Designing a nanobody against a Sphingobium copper-binding protein

A lone tryptophan, set among methionines, marks the site on this target, a copper-binding protein from Sphingobium.

Target sequence: MSGDMKGMPGMTGMDKKAPAAKTGHGVGVITAIDPQTAKLTIQHGPMPAVGWPAMTMAFKANPPTLLRGLQVGQRIGFDVMTHGMAAEITAVRPQ

The binder is a nanobody that starts as: QVQLAESGGGLVQAGGSLRLSCAASGRSFRILAMGWFRQAPGKERDFVAGINVMEGEIYYADSVKGRFTITRDNYKNTLYLQMDSLKPEDTAVYYCKGLFMKKTTGEASFVWGQGTLVTVSS

This is the structural model for those sequences.
Amino acid sequence: MSGDMKGMPGMTGMDKKAPAAKTGHGVGVITAIDPQTAKLTIQHGPMPAVGWPAMTMAFKANPPTLLRGLQVGQRIGFDVMTHGMAAEITAVRPQ
Amino acid sequence: QVQLAESGGGLVQAGGSLRLSCAASGRSFRILAMGWFRQAPGKERDFVAGINVMEGEIYYADSVKGRFTITRDNYKNTLYLQMDSLKPEDTAVYYCKGLFMKKTTGEASFVWGQGTLVTVSS
């Protein structure tokens, strides 16, 4: 019941009829930043709550203002929200 | 580097069944997730079903629960969608999508297939 997709912030661009949202937490090093697409590429450790191994992957940040003050090489903690096969960064923290 | 190839689409009468296949090919990759989407004319591409390979979790859109079954052959790197009790509203181009990691670099990305047309006549 909790985690219903209706009315959830940060769901922009998600497919209609996607399954319930999941949240994951990760730590990693920024390897690229693309402000034009609001994407952050992170070499991160495992994120078991969303079923991801350690990997390097690009994530869209929502809102894009989460990219402010970030630099390539910086170690961060971050949160993602996933819907089926889609994922977005919803929070970033210095580590 | 990884390519997805869908097959198994076609014309079927309402109440009928089809089985879609999606074969993943390429060098030195690990499958993290795979799923099916569909796009009816004039509509957005909608999620149908998916599997998270690491956890073994399977997801279905509410509109297909109980009628569609997603399975995977680990040996063949092939995803299947068994579609039973088909309805005219299931008419769409069905796309395979996967999340793949290069074994050599740990870099991961999404890949789409080309799509396969399913037409359900009344």

All structures and binding outcomes here are computed, and none is measured. Residues are numbered sequentially along each chain, not by an antibody scheme.

At the start, the binder's CDR3 loop lies along the target strand from Met55 to Met57, CDR2 meets target Lys22, Val50 and Gly51, and several side chains gather around target Met85. Each round alters the working design, meaning the best design so far.

1. What do R30G and L32D do in CDR1? Binder Arg30 grazes target Pro53, and Leu32 rests against it. Prediction: The variant ranks far worse and is dropped. It has no reliable pose, but a carboxylate probably suits the nonpolar proline ring poorly, and glycine may loosen the loop.

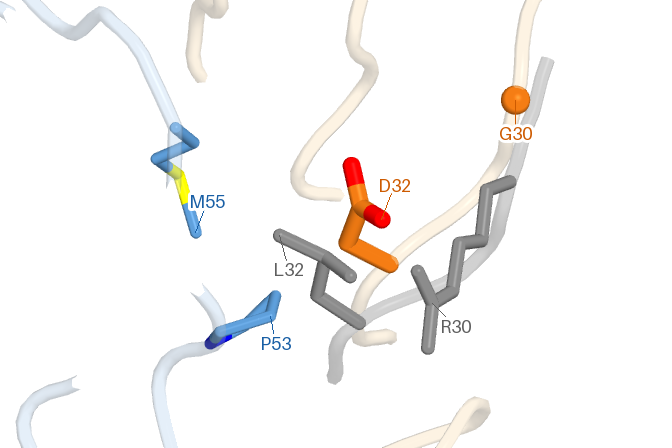
L32D and R30G are shown near Pro53 and Met55, with old side chains gray, new ones orange and target residues blue. These views use one predicted model apiece and draw its polar contacts as dashes; the discussion ignores those that don't recur across predictions.

2. What follows from N52S and M54R in CDR2, with M101L in CDR3? Binder Asn52 hydrogen-bonds to the backbone of target Val50, Met54 lies against target Gly51 and Pro53, and Met101 against target Pro53 and Met55. Prediction: The modelled interaction gets stronger, and all three changes enter the working design. Ser52 and Arg54 make no steady contact, Leu101 only brushes the old partners, and binder Glu55 loses its hydrogen bond to target Gly51. Binder Leu99, however, now meets target Trp52, which may outweigh those losses. No single change can take the credit.

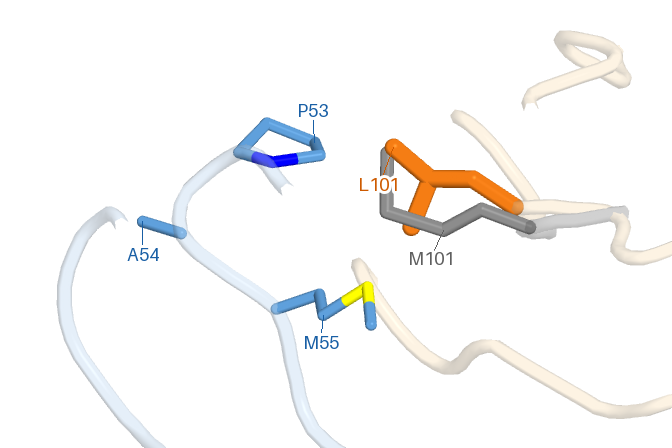
M101L is shown with target Pro53, Ala54 and Met55.

3. How does L99R fare? In CDR3, binder Leu99 sits against target Trp52 and Met57. Prediction: This is a far poorer predicted binder, so leucine stays. No dependable pose emerges, plausibly because burying a charge between an aromatic ring and a methionine is costly.

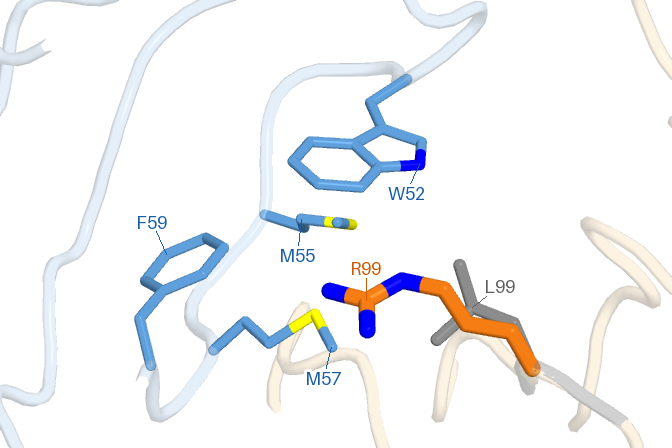
L99R is laid onto the earlier pose, beside target Trp52, Met55, Met57 and Phe59.

4. What about E55G together with L99H? Binder Glu55 in CDR2 skims target Gly51, while Leu99 touches target Trp52 and Met57. Prediction: The modelled interaction gets much weaker, and neither change is kept. The binder again cannot be placed with confidence. Both polar replacements suggest that position 99 needs a hydrophobic side chain, though the glycine may contribute here.

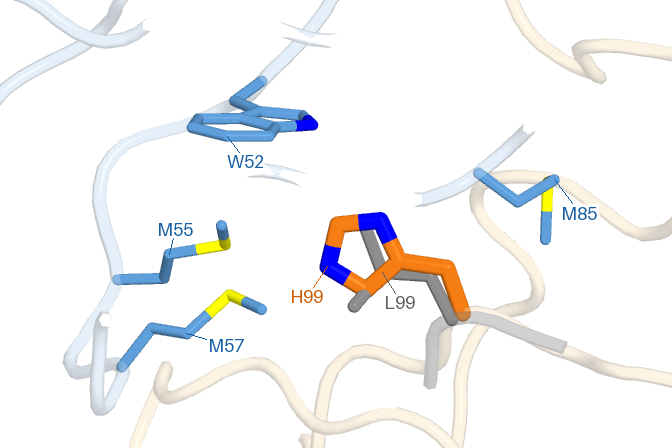
L99H is overlaid on the earlier pose, with target Trp52, Met55, Met57 and Met85.

5. What does adding a hydroxyl through F110Y do? Binder Phe110 in CDR3 lies against target Met57 and Met85. Prediction: The ranking is about the same, and the working design keeps phenylalanine. Tyrosine preserves both contacts and hydrogen-bonds to the Met85 backbone, while binder Tyr59 loses a hydrogen bond to target Lys22. Gain and loss may cancel.

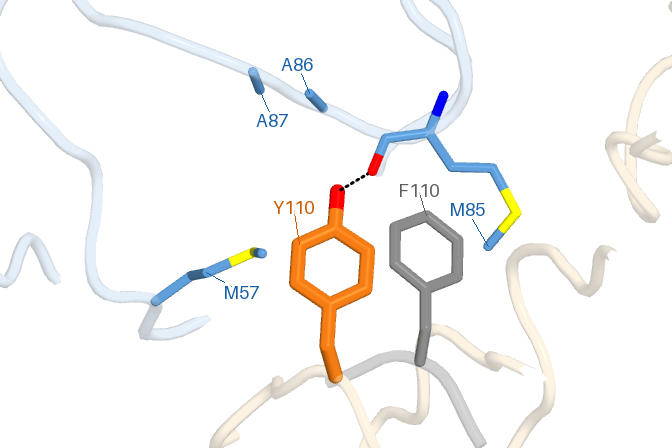
F110Y appears with target Met57, Met85, Ala86 and Ala87.

6. How does CDR3 respond to G98P? Binder Gly98 makes only glancing contact with target Met85. Prediction: The design ranks far worse, and glycine remains. There is no trustworthy pose to inspect, but proline restricts the backbone and removes an amide hydrogen, so it may distort the base of the loop.

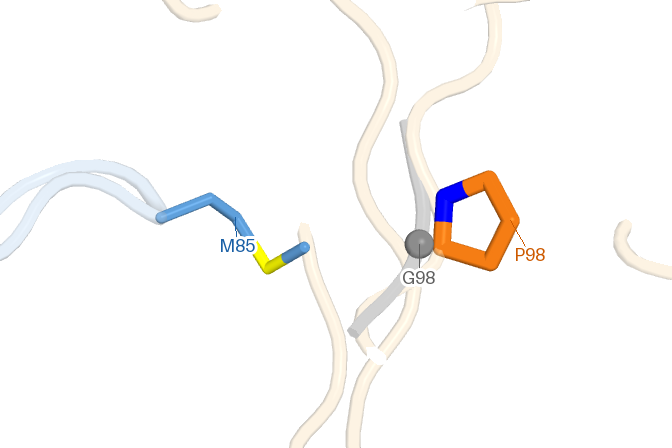
G98P is placed on the earlier pose, next to target Met85.

7. What comes of M34E, E107I and F110P? Binder Met34 in CDR1 grazes target Met85. In CDR3, Glu107 grazes target Thr56, and Phe110 covers target Met57 and Met85. Prediction: The result is a poorer predicted binder and is set aside. Glu34 stays marginal and Ile107 settles against Thr56, but Pro110 has no steady contact. The pose shifts, parting binder Leu32 from target Pro53 and binder Phe37 from Met85. Losing the aromatic ring is a plausible cause, as is a charge at the normally inward-facing position 34.

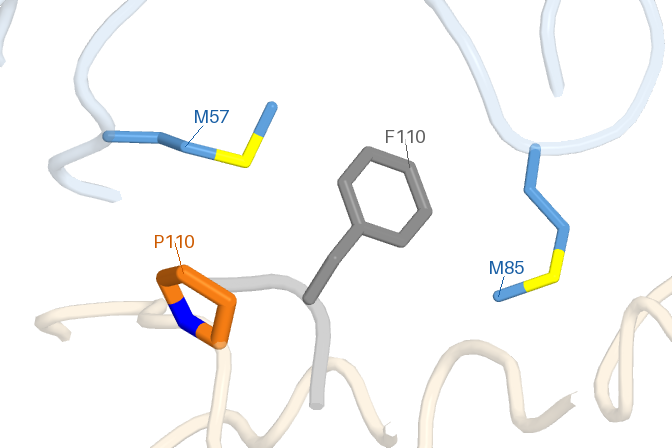
F110P is shown beside target Met57 and Met85.

8. Where do A33E and E107T lead? Binder Ala33 in CDR1 rests on target Met85, and Glu107 lightly touches target Thr56. Prediction: The pair ranks better and is carried forward. In a shifted pose, Glu33 hydrogen-bonds to target Trp52, while Thr107 still only skims Thr56. A carboxylate is a good acceptor for the tryptophan's ring NH, which may explain the gain, although neither change is tested alone.

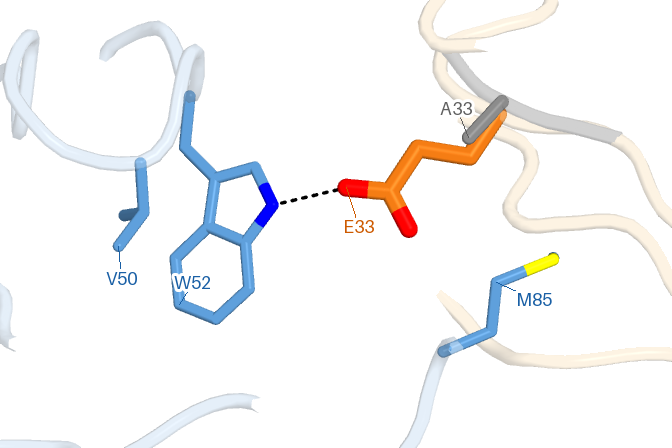
A33E is shown with target Val50, Trp52 and Met85, the old binder laid onto the new pose.

9. What is the effect of two valines, E55V and L101V? Binder Glu55 brushes target Gly51, and Leu101 brushes target Pro53 and Met55. Prediction: The modelled interaction is essentially unchanged, and the working design stands. Val55 has no lasting contact, Val101 just reaches target Met55, and binder Tyr59 leans on target Lys22. With such light contacts beforehand, there is probably little to lose.

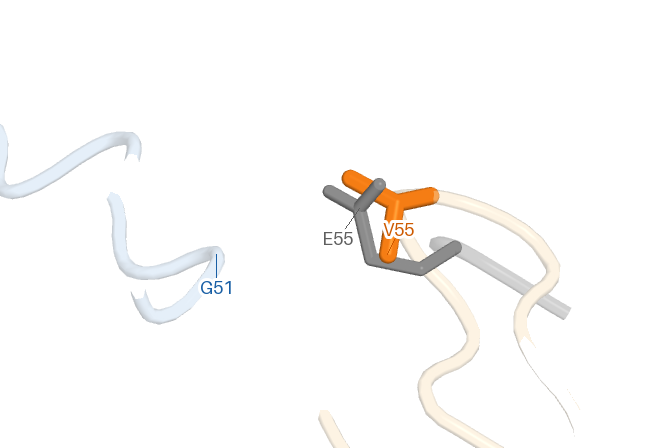
E55V appears near target Gly51.

10. How do E57D, I58T and T107I play out? In CDR2, binder Glu57 forms a salt bridge with target Lys22, and Ile58 grazes target Lys16. Binder Thr107 grazes target Thr56. Prediction: The variant ranks worse and is discarded. Ile107 fits against Thr56, but Asp57 and Thr58 hold no steady contact. Aspartate keeps the charge yet is one carbon shorter, so it likely falls short of the lysine.

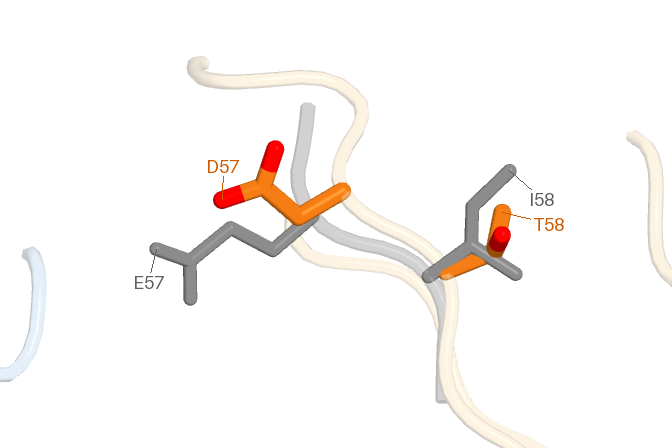
E57D and I58T are shown with the old binder laid onto the new pose and no target residue close enough to draw.

11. What does E55L do alone? Binder Glu55 still has just a faint contact with target Gly51. Prediction: Leucine gives a better predicted binder and joins the working design. The pose shifts, and Leu55 nestles against target Lys22, Val50 and Gly51. Binder Arg54 now meets target Gly51 and Pro53, and binder Tyr59 rests on Lys22. Leucine seems long enough to reach a patch of nonpolar surface that valine misses in round 9.

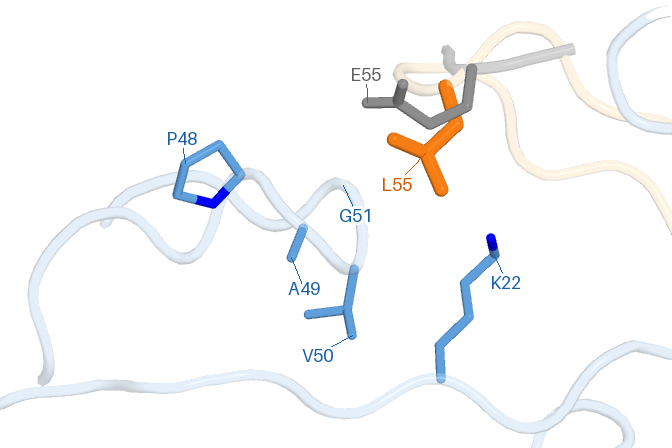
E55L is shown with target Lys22 and the loop from Pro48 to Gly51.

12. What happens with G35I, L55H and G98S? Binder Gly35 in CDR1 and Gly98 in CDR3 both skim target Met85, while Leu55 contacts target Lys22, Val50 and Gly51. Prediction: The modelled interaction gets far weaker, and all three are dropped. His55 keeps Gly51 and hydrogen-bonds to the backbone of target Pro48, Ser98 has no steady contact, and Ile35 presses on Met85. As the pose shifts, Met85 loses its packing with binder Phe37 and its hydrogen bond from binder Lys97. Added bulk may crowd the methionine's pocket, compounding the loss of leucine.

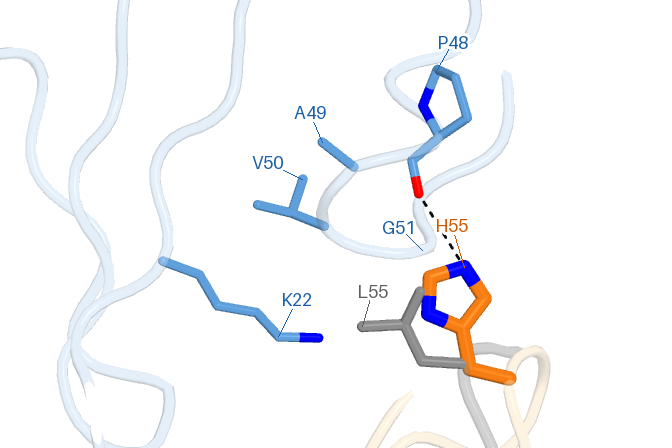
L55H is drawn beside target Lys22, Pro48, Val50 and Gly51.

13. How do the aromatic changes L32Y and K97F fare? Binder Leu32 touches target Pro53 and Met55. Lys97, in the binder's CDR3, lies along target Met85 and hydrogen-bonds to its backbone. Prediction: This design ranks far worse and is not kept. Tyr32 loses steady contact, and Phe97 touches Met85 but cannot donate the hydrogen bond. The shifted pose adds some contacts, yet breaks the bond from binder Glu33 to target Trp52 and separates binder Phe37 from Met85. The new contacts apparently cannot replace the old ones.

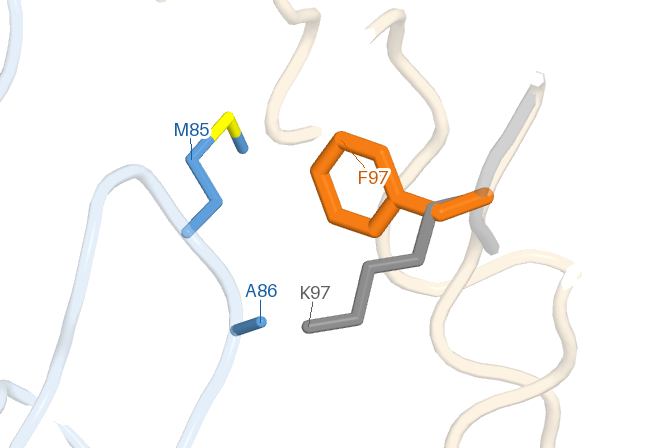
K97F is shown near target Met85 and Ala86, with the old binder laid onto the new pose.

14. What results from Y59Q, L99I and F110M? Binder Tyr59 in CDR2 rests on target Pro19 and Lys22, Leu99 on target Trp52, and Phe110 on target Met85. Prediction: A poorer predicted binder results, leaving the working design as it is. In a shifted pose, Gln59 only grazes target Pro19, Ala20 and Gly84, while Ile99 and Met110 both turn to target Met57. Shape probably matters here as well as hydrophobicity, though the three effects cannot be separated.

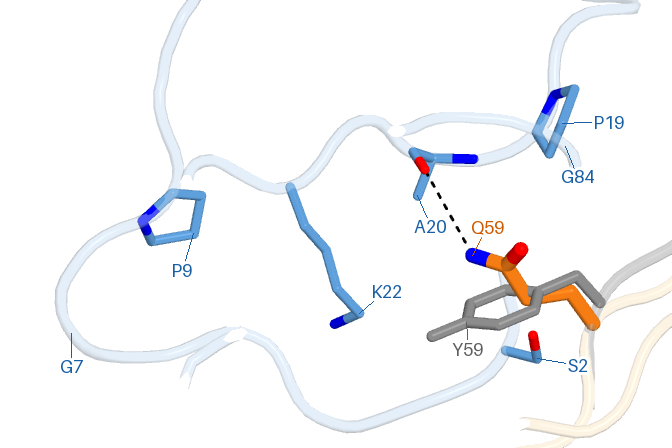
Y59Q is shown with target residues including Pro19, Ala20, Lys22 and Gly84.

15. What do L55I, T107V and A108S bring? Binder Leu55 meets target Lys22, Val50 and Gly51, and Thr107 now rests on target Thr56. Binder Ala108 in CDR3 touches target Met55 and Met57 and shares a backbone hydrogen bond with Thr56. Prediction: The modelled interaction gets weaker, so none is retained. The pose shifts and the Thr56 contacts survive, but Ile55 loses Lys22 and Ser108 loses Met57. Altered branching and a polar hydroxyl may each loosen the fit.

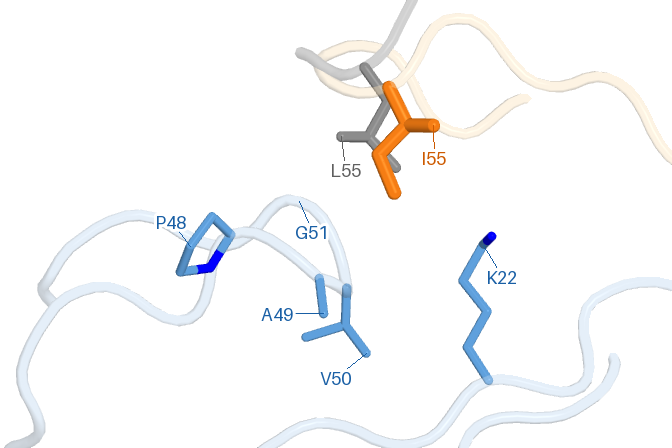
L55I appears with target Lys22 and Pro48 through Gly51.

16. How does A108F turn out? Binder Ala108 points its methyl group at target Met55 and Met57 while its backbone pairs with target Thr56. Prediction: The variant ranks far worse, and alanine stays. No convincing pose is found. The ring is probably too large for the gap and would force the paired backbones apart.

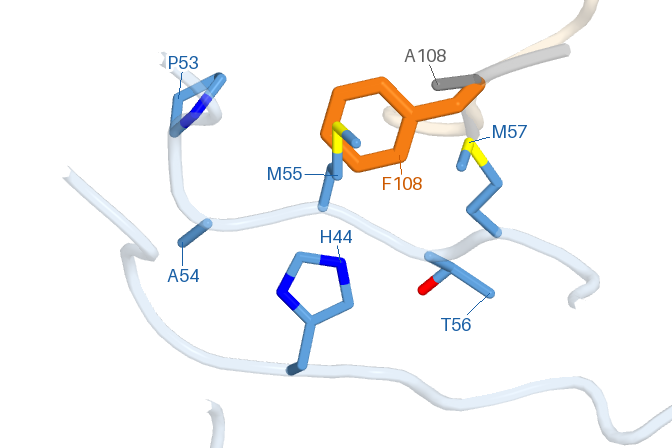
A108F is laid onto the earlier pose, with target His44 and Pro53 through Met57.

The best design overall comes from round 11 and carries A33E, N52S, M54R, E55L, M101L and E107T. It ranks far better than the start, and its interface is predicted with confidence.

Final sequence: QVQLAESGGGLVQAGGSLRLSCAASGRSFRILEMGWFRQAPGKERDFVAGISVRLGEIYYADSVKGRFTITRDNYKNTLYLQMDSLKPEDTAVYYCKGLFLKKTTGTASFVWGQGTLVTVSS

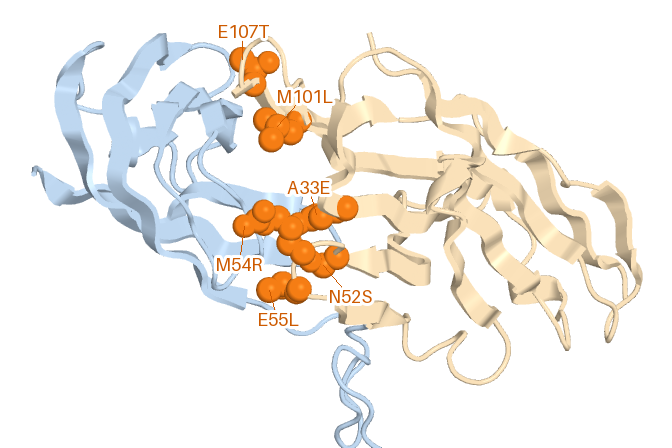
The whole final complex shows the target in pale blue and the binder in pale orange, with side chains that differ from the start as orange spheres.

What does this target want from a binder? The predictions favor close nonpolar packing held in place by a few polar bonds. At target Trp52, they favor leucine at binder position 99 and a hydrogen-bond acceptor, glutamate, at 33. Around target Met85, they favor binder Phe37, the donor Lys97 and an aromatic ring at 110, either phenylalanine or tyrosine. Binder Gly106 and a small Ala108 pair with the backbone of target Thr56, while Leu32 covers target Pro53 and Met55. Near target Lys22, the preferred binder residues are Leu55, Tyr59 and Glu57, an acid long enough for the salt bridge.

Single changes argue against arginine at binder position 99, proline at 98 and a bulky ring at 108. Less directly, combined changes suggest that predicted binding suffers from adding bulk at Gly35, shortening Glu57, or giving up Leu32 or Lys97.